# A minibinder on the β-sheet of a PaaI family thioesterase

The surface this binder covers is a stretch of β-sheet and its adjoining loops on a bacterial PaaI family thioesterase. Leucines and a phenylalanine lie exposed there, among serines and charged side chains. The binder is an 87-residue, three-helix protein that lays its first two helices against this surface.

Target sequence: MSSPVGETFFGRRIPFLDLLGARTEGREKGRAVVTLEMREELRNSWQFAHGGVIVTLLDVCMGSAAVTVDPEAKGIVTAALSVSFFRSADGALRAEGRVLRGGRSIVHCEGEVRDAAGELVAKALGTFRLKRKSEDDPTRP

Starting binder sequence: SGSEELQEELDVMFVQALYQVEQDIFQLADGAKKSEEGKRLLRKAKRIANRFRDGLAADADAKTLAKLMLKAQKAARELRESVERHQ

Co-folded model of the target and the binder:
């Protein structure tokens, strides 16, 4: 059902995301889903999900969606994130990223985090830069 | 590369505009539901914003996206004005 998020990033384990306990339901063209079950270590001083946890979920789900734009991509870098928070969050969190528009090297995504009741916790706009083979193969220095 | 840079700048503007319009609509929704005018304008704004979103997803040209953007921004503004009148 779900797996470590690193599988959507070139098959690599990502220790920070494993530390958070973030998991993926997989991805499809232009879309990716990341889930997280809240626990004590991730709380802010108000006893809800730390804003940084929410931002990380958004970055990852949008980045995972962005990599689907080009199957030849070898990497992806977050260039910009804008996040709006609407509701405190606890429990099971679900982050969905979707490609809004892709160009040659820049991909714009939106992301949403919803709680177990389906209420919108946060929304984001992300801009990502794809790293892919150059005209002559970007994996060769 | 000047043409590619211009397209990238336009894309940033369009995606930011969509994001702002949808955020405004979401934040105004509860207030809008308190009147029949607000409910109608909320439905209209959502419909027009969805057309703008669909245009972005369909890789519509810049002229088309600019028209959709302006319509969505106007719809969000009308919704805001209605909500403020009924406070």
């Amino acid at each position: 059902m779900s797996s470590p998020v690193g599988e959507t990033f070139f098959g690599r384990r990502i220790p920070f995301l494993d530390l958070l306990g973030a998991r993926t339901e997989g991805r499809e063209k232009g879309r990716a889903v990341v889930t997280l079950e809240m626990r004590e270590e991730l709380r802010n001083s108000w006893q809800f999900a730390h804003g940084g946890v929410i931002v990380t979920l958004l970055d990852v789900c949008m980045g995972s969606a962005a990599v689907t734009v080009d199957p030849e991509a070898k990497g992806i870098v977050t260039a910009a994130l804008s996040v709006s928070f609407f509701r405190s969050a606890d429990g099971a969190l679900r982050a969905e990223g979707r490609v809004l528009r892709g160009g040659r090297s820049i991909v714009h995504c939106e992301g949403e985090v919803r709680d177990a009741a389906g209420e919108l916790v946060a929304k984001a706009l992300g801009t990502f830069r794809l790293k892919r083979k150059s005209e002559d193969d970007p994996t060769r220095p | 590369s000047g043409s590619e840079e211009l397209q990238e700048e336009l894309d940033v503007m369009f995606v930011q505009a969509l994001y702002q319009v949808e955020q405004d609509i979401f934040q105004l929704a509860d207030g809008a539901k308190k009147s029949e005018e607000g409910k109608r304008l909320l439905r209209k704004a959502k419909r027009i914003a969805n057309r703008f979103r669909d245009g972005l997803a369909a890789d519509a040209d810049a002229k088309t996206l600019a028209k959709l953007m302006l319509k969505a921004q106007k719809a969000a503004r009308e919704l805001r004005e209605s909500v403020e009148r009924h406070q």

Every structure and binding effect described here is computed, and none is measured. Each trial mutates the reference, meaning the best binder so far, and a variant takes over that role only when it is predicted to do better.

## The strands and the neighboring loop

Trial 1 makes the mutation A57Q in helix 2, where the binder's Ala57 only grazes the target's Leu100. The binder bearing A57Q is predicted to engage the target more tightly than the starting design does. Gln57 rests against Leu100, shares a backbone-to-backbone hydrogen bond with it, and also bonds to the backbone of the target's Val99. The longer polar residue probably helps fasten the helix to this strand, and it carries forward.

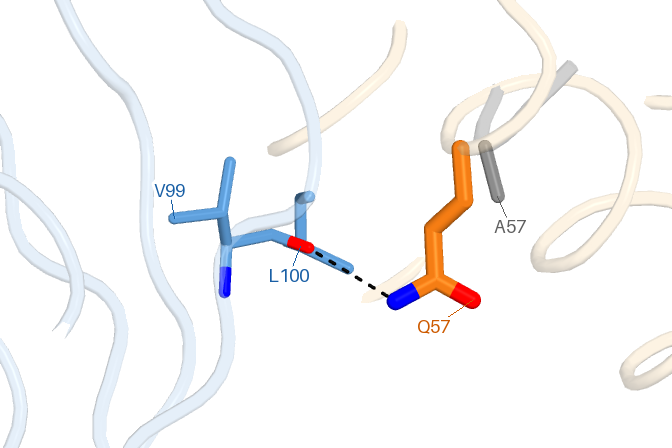
A57Q beside target Val99 and Leu100, with the old side chain in gray, the new one in orange and target residues in blue. Throughout, dashed lines are the polar contacts of just the one model drawn; a bond that most other predictions lack is treated as absent in the text.

Trial 2 tests Y19F in helix 1. The binder's Tyr19 lies against the target's Ser82, Lys123, Ala124 and Leu125, and hydrogen bonds to Ser84 and to the backbones of Ser84 and Lys123. In the model, the change seems to do nothing, so the tyrosine stays. Phe19 loses the hydrogen bonds but keeps the packing, which suggests that the ring matters more than its hydroxyl.

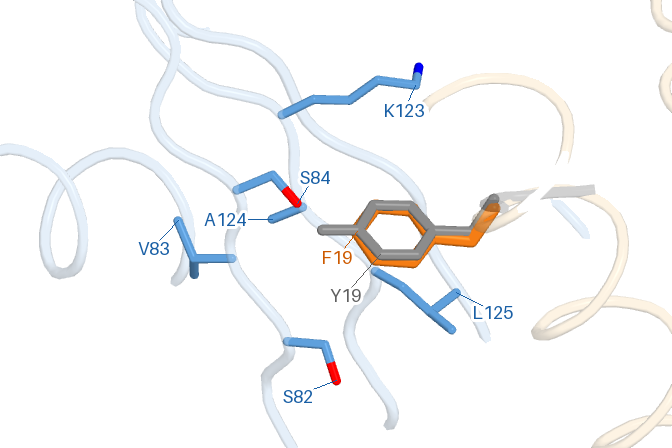
Y19F among target Ser82, Ser84, Lys123, Ala124 and Leu125.

Trial 3 moves along helix 1 to Q27R, where the binder's Gln27 leans on Phe86 in a target loop. The prediction is an improvement on the reference, and Arg27 is kept. It touches the same phenylalanine and gains no new partner. Arginine can stack favorably on an aromatic ring, but the contacts alone do not explain the gain.

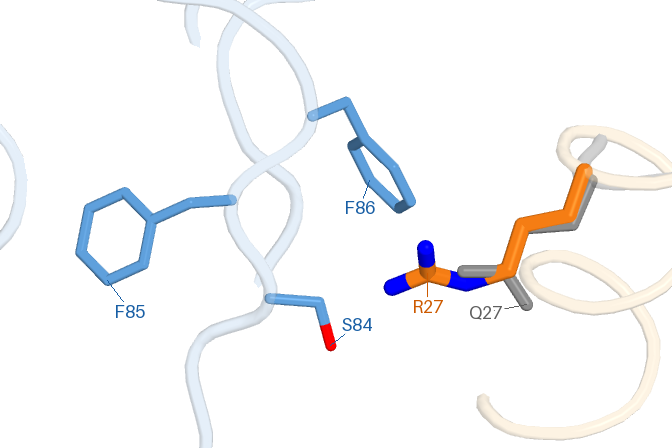
Q27R near target Ser84, Phe85 and Phe86.

## Along helix 1

Trial 4 introduces L18Y, replacing a binder leucine that sits against the target's Leu100. The thing to know about L18Y here is that it leaves the predicted interaction about where it was, and the reference is unchanged. Tyr18 still meets Leu100, as the binder's Arg53 now does. Meanwhile the binder's Val15 leaves Leu100, and its Glu8 loses the target's Ile106 and His108, so gains and losses may cancel.

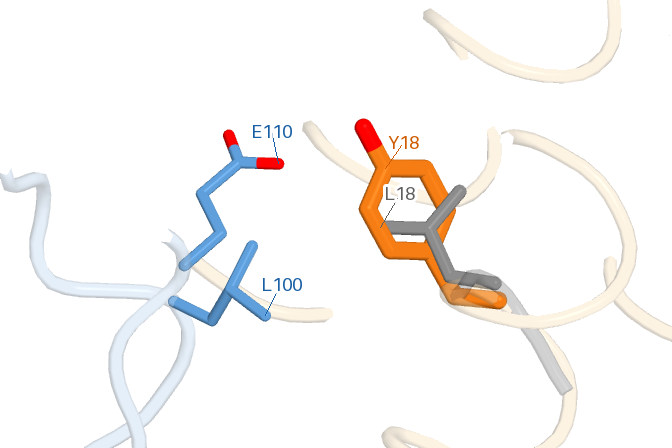
L18Y beside target Leu100 and Glu110.

Trial 5 is Q23D. The binder's Gln23 hydrogen bonds to the target's Ser84 and fits against both Ser84 and Phe86. The binder bearing Q23D is expected to hold the target less tightly than the reference does, and it is set aside. Asp23 keeps the hydrogen bond but loses the packing, so a short, charged side chain seems a poor match here. The binder's Glu8 also loses its contacts, and its Glu22 no longer lies against the target's Lys123.

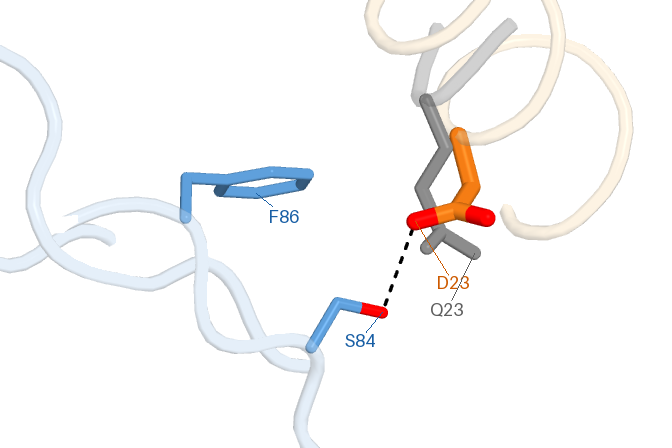
Q23D next to target Ser84 and Phe86.

Trial 6 applies Y19F to the reference that now includes Arg27. The binder's Tyr19 has its earlier contacts, plus a hydrogen bond to the backbone of the target's Ser82. The change again seems to do nothing to predicted binding, and Tyr19 remains. Phenylalanine covers the same residues without the hydrogen bonds, further evidence that the hydroxyl is dispensable.

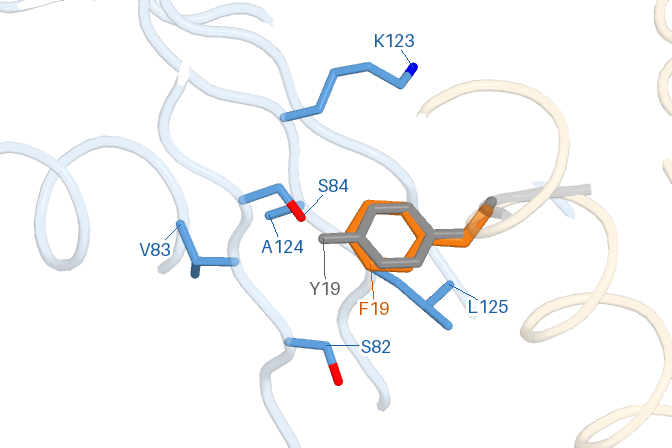
Y19F with target Ser82 through Ser84 and Lys123 through Leu125.

Trial 7 makes Q16R, at a binder glutamine that just brushes the target's Leu125. The computed result is essentially no change from the reference, which stands. Arg16 makes equally faint contact, and its charge apparently finds no partner.

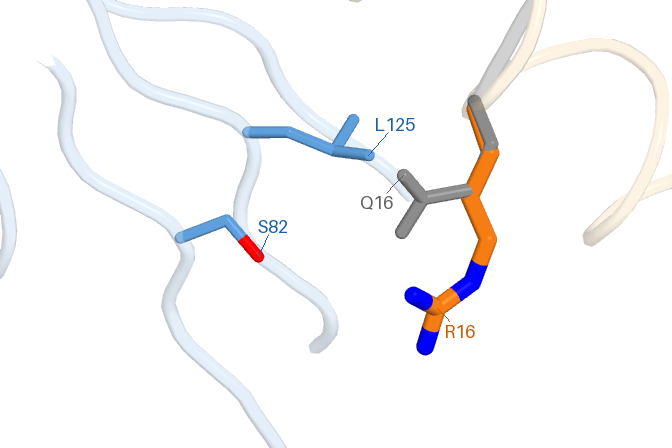
Q16R near target Ser82 and Leu125.

## Around the target's Leu100 and Arg101

Trial 8 turns to helix 3 with L65F. The binder's Leu65 is only just in reach of the target's Arg101. This mutation weakens the predicted interaction and is dropped. Phe65 does settle against Arg101, but the binder's Gln57 loses its backbone hydrogen bond with the target's Leu100, and the binder's Glu8 loses its contacts. The larger ring may win its own contact by shifting the binder's seat.

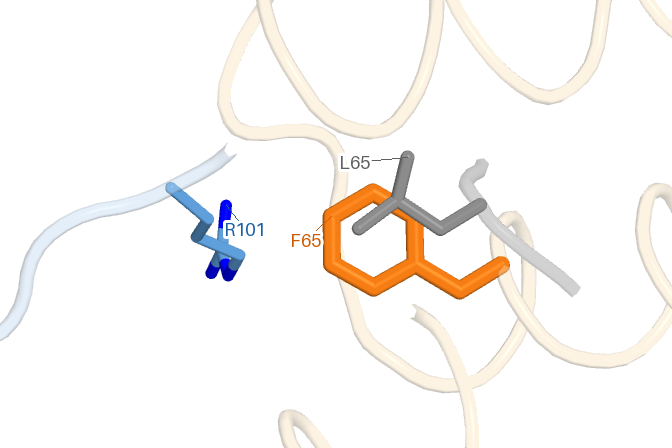
L65F beside target Arg101.

Trial 9 tests L56W in helix 2, where the binder's Leu56 lightly touches the target's Leu100 and Arg101. The binder bearing L56W is predicted to engage the target far less tightly than the reference does, so Leu56 stays. Trp56 presses on the target's Leu100, Arg101 and His108 and makes a backbone hydrogen bond to Arg101, while the binder's Gln57 adds a bond to the Leu100 backbone.

On helix 1, however, Glu8 loses its hydrogen bond to the target's His108, and Asp11 and Val15 lose their packing against the target's Arg101 and Leu100. These are the very residues the tryptophan now touches, so it probably crowds helix 1 out.

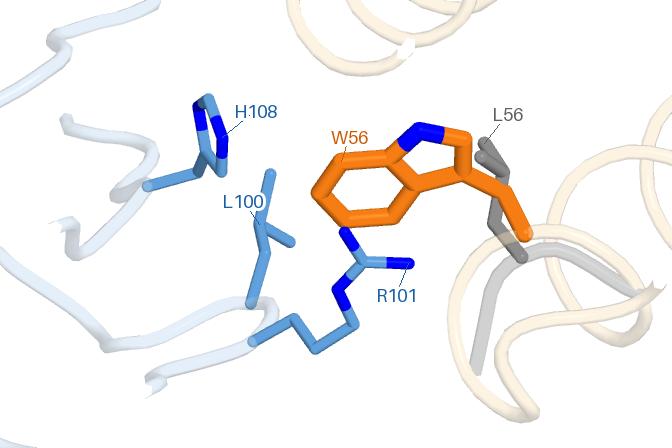
L56W with target Leu100, Arg101 and His108, the old binder laid onto the new pose.

Trial 10 is R53F, also in helix 2. The binder's Arg53 forms a salt bridge with the target's Glu110 and sits near the like charge of the target's Lys123. The change seems to hurt predicted binding a great deal, and it is not kept. Phe53 lies against the target's Arg98 and Leu100, with no salt bridge. The binder's Tyr19 and Gln23 also give up some contact with the target's Ser82 and Ser84, so the damage may extend beyond the missing charge pair.

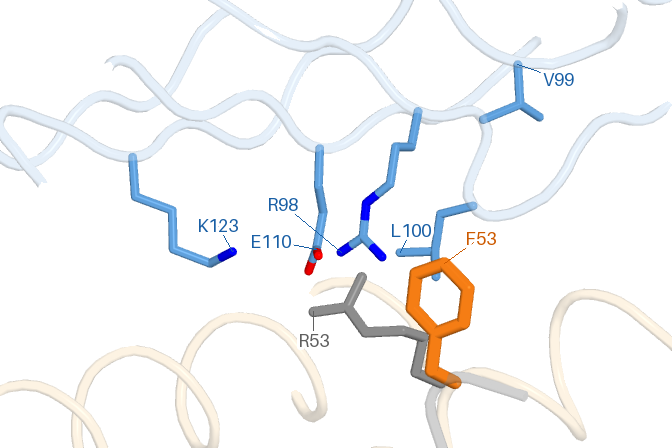
R53F among target Arg98, Val99, Leu100, Glu110 and Lys123.

## Beside the target's Phe86 and Glu110

Trial 11 makes Q23V, replacing the binder glutamine that hydrogen bonds to the target's Ser84 and rests on Ser84 and Phe86. The model gives an improvement on the reference, and Val23 carries forward. Valine keeps the packing without the hydrogen bond, the reverse of aspartate, which suggests that nonpolar contact is what counts here. The binder's Glu8 loses its contacts in this variant too, so their loss is a weak explanation for the earlier setbacks.

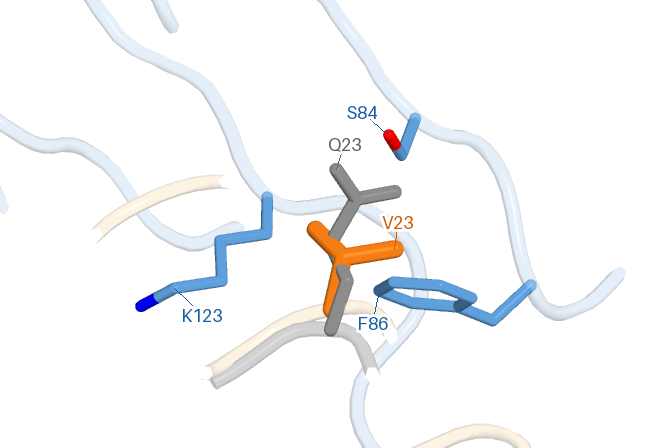
Q23V near target Ser84, Phe86 and Lys123.

Trial 12 tries R53P, at the binder arginine paired with the target's Glu110. The mutation is computed to weaken the interaction, and Arg53 stays. Pro53 merely skims the target's Leu100, and the binder's Gln16 slips off the target's Leu125. As with phenylalanine, losing the salt bridge is a plausible cost. Proline also lacks the backbone NH that a helix uses for hydrogen bonding.

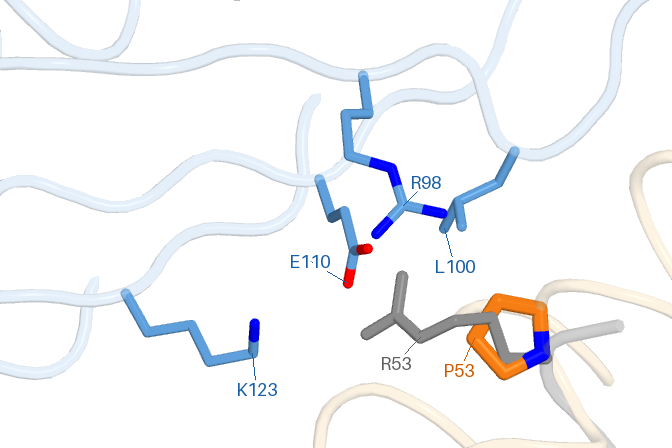
R53P among target Arg98, Leu100, Glu110 and Lys123.

## The binder's ends and the face of helix 1

Trial 13 combines E4D in helix 1 with H86N in helix 3. Neither original residue has a lasting contact with the target. The binder bearing both is predicted to engage the target about as tightly as the reference does, and neither is adopted. Asp4 and Asn86 make no steady contact either, which probably explains the result.

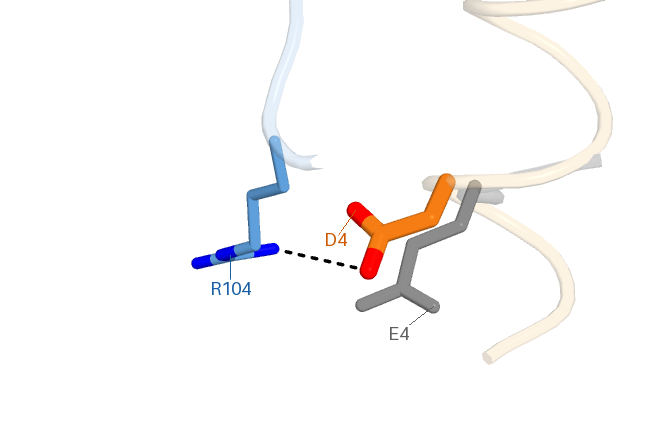
E4D shown with target Arg104.

Trial 14 tests Q16M. In the current reference, the binder's Gln16 rests on the target's Leu125. The change seems to do nothing in the model, so the glutamine remains. Met16 meets the same leucine, and since arginine also makes little difference, this position appears tolerant.

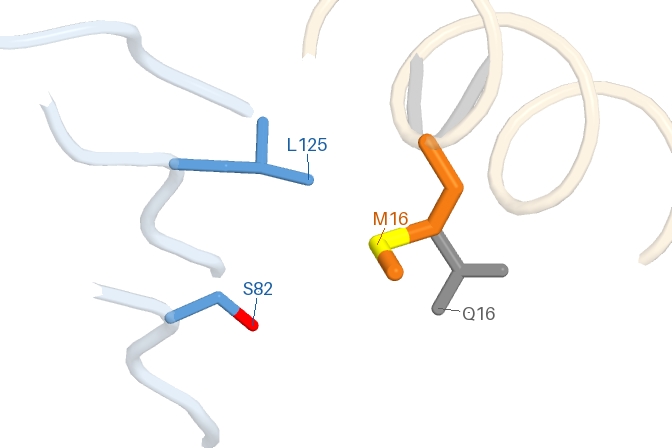
Q16M near target Ser82 and Leu125.

Trial 15 pairs L18Y with F26A, both in helix 1. The binder's Leu18 touches the target's Leu100, and its Phe26 touches the target's Phe86 and Leu120. The prediction is an improvement on the reference, and both mutations are kept. Tyr18 now spans the target's Leu100 and Glu110, hydrogen bonding to the glutamate, while Ala26 retains only Phe86.

Elsewhere, the binder's Glu8 regains the target's Ile106, and its Tyr19 bonds to the target's Ser82 backbone, though its Gln16 leaves Leu125. Like charges also separate: binder Glu22 from target Glu110, and binder Arg53 from target Lys123. The smaller alanine may let the helix settle so that the tyrosine reaches Glu110. But L18Y alone is neutral on an earlier reference and F26A is untested alone, so the credit belongs to the pair.

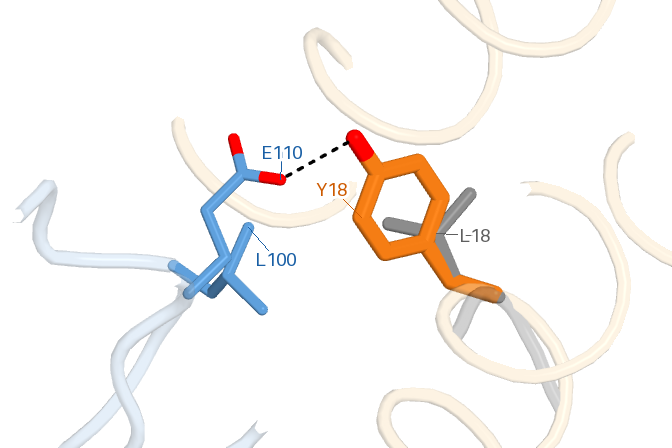
L18Y with target Leu100 and Glu110.

## The loop after helix 2

Trial 16 makes D59Y, where the binder's Asp59 forms a salt bridge with the target's Arg101. The mutation leaves the predicted interaction much as it is, and the reference stands. Tyr59 lies against the target's Arg101 and Gly102 and hydrogen bonds to the Gly102 backbone. Either these contacts replace the salt bridge or the position contributes little.

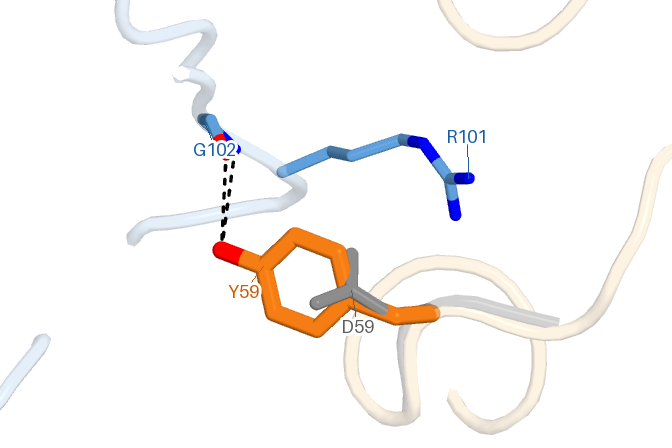
D59Y beside target Arg101 and Gly102.

Trial 17 tests D59G, removing the side chain that pairs with the target's Arg101. The binder bearing D59G is expected to hold the target about as tightly as the reference does, so Asp59 stays. Gly59 hardly reaches Arg101, while a salt bridge appears between the binder's Asp30 and the target's Arg87. That may compensate, but both substitutions suggest that the Asp59 bridge is not essential.

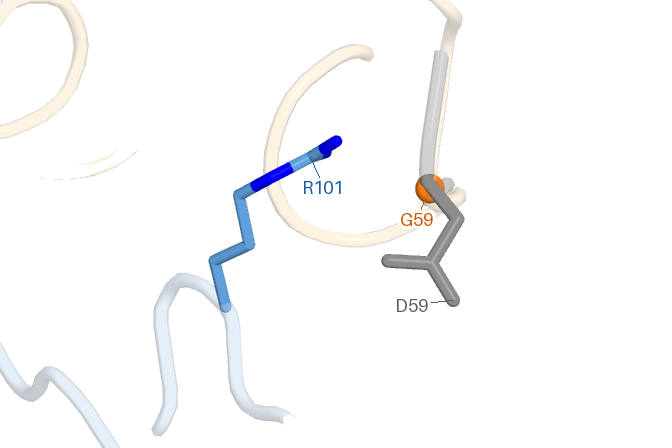
D59G beside target Arg101.

## The interface as a whole

The best design is the one from trial 15. It carries L18Y, Q23V, F26A, Q27R and A57Q, and is predicted to bind far better than the start, with a confidently modelled interface.

Final binder sequence: SGSEELQEELDVMFVQAYYQVEVDIARLADGAKKSEEGKRLLRKAKRIANRFRDGLQADADAKTLAKLMLKAQKAARELRESVERHQ

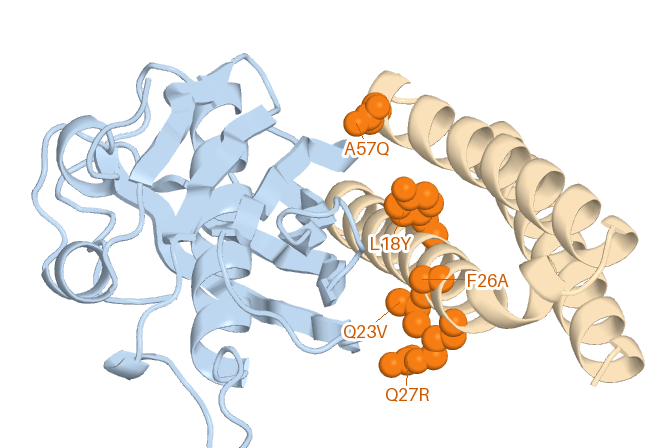
The final complex, with the target in pale blue, the binder in pale orange and side chains that differ from the start as orange spheres.

The predictions favor a binder whose first helix lays nonpolar and aromatic side chains across the sheet. The binder's Val15 covers the target's Leu100, His108 and Leu125, and position 19 supplies a ring, with tyrosine and phenylalanine serving about equally. Near the target's Phe86, the favored binder residues are a compact, nonpolar valine at 23 and arginine at 27, along with alanine at 26 when paired with tyrosine at 18. The binder's Asp11 and Glu22 add salt bridges to the target's Arg101 and Lys123, though their worth is untested.

On helix 2, the predictions favor glutamine at 57, which bonds to the target's backbone, and arginine at 53 over phenylalanine or proline. In the final model, Arg53 lies on the target's Leu100 near Arg98 and no longer bridges to Glu110, so its value may go beyond that charge pair. Binder positions 16 and 59 tolerate the substitutions tried, as do 4 and 86 together.

The predictions argue against aspartate at binder position 23 and against bulky aromatics at 56 and 65. Around the target's Leu100 and Arg101, those larger rings add contacts of their own while apparently disturbing the fit of the rest of the binder.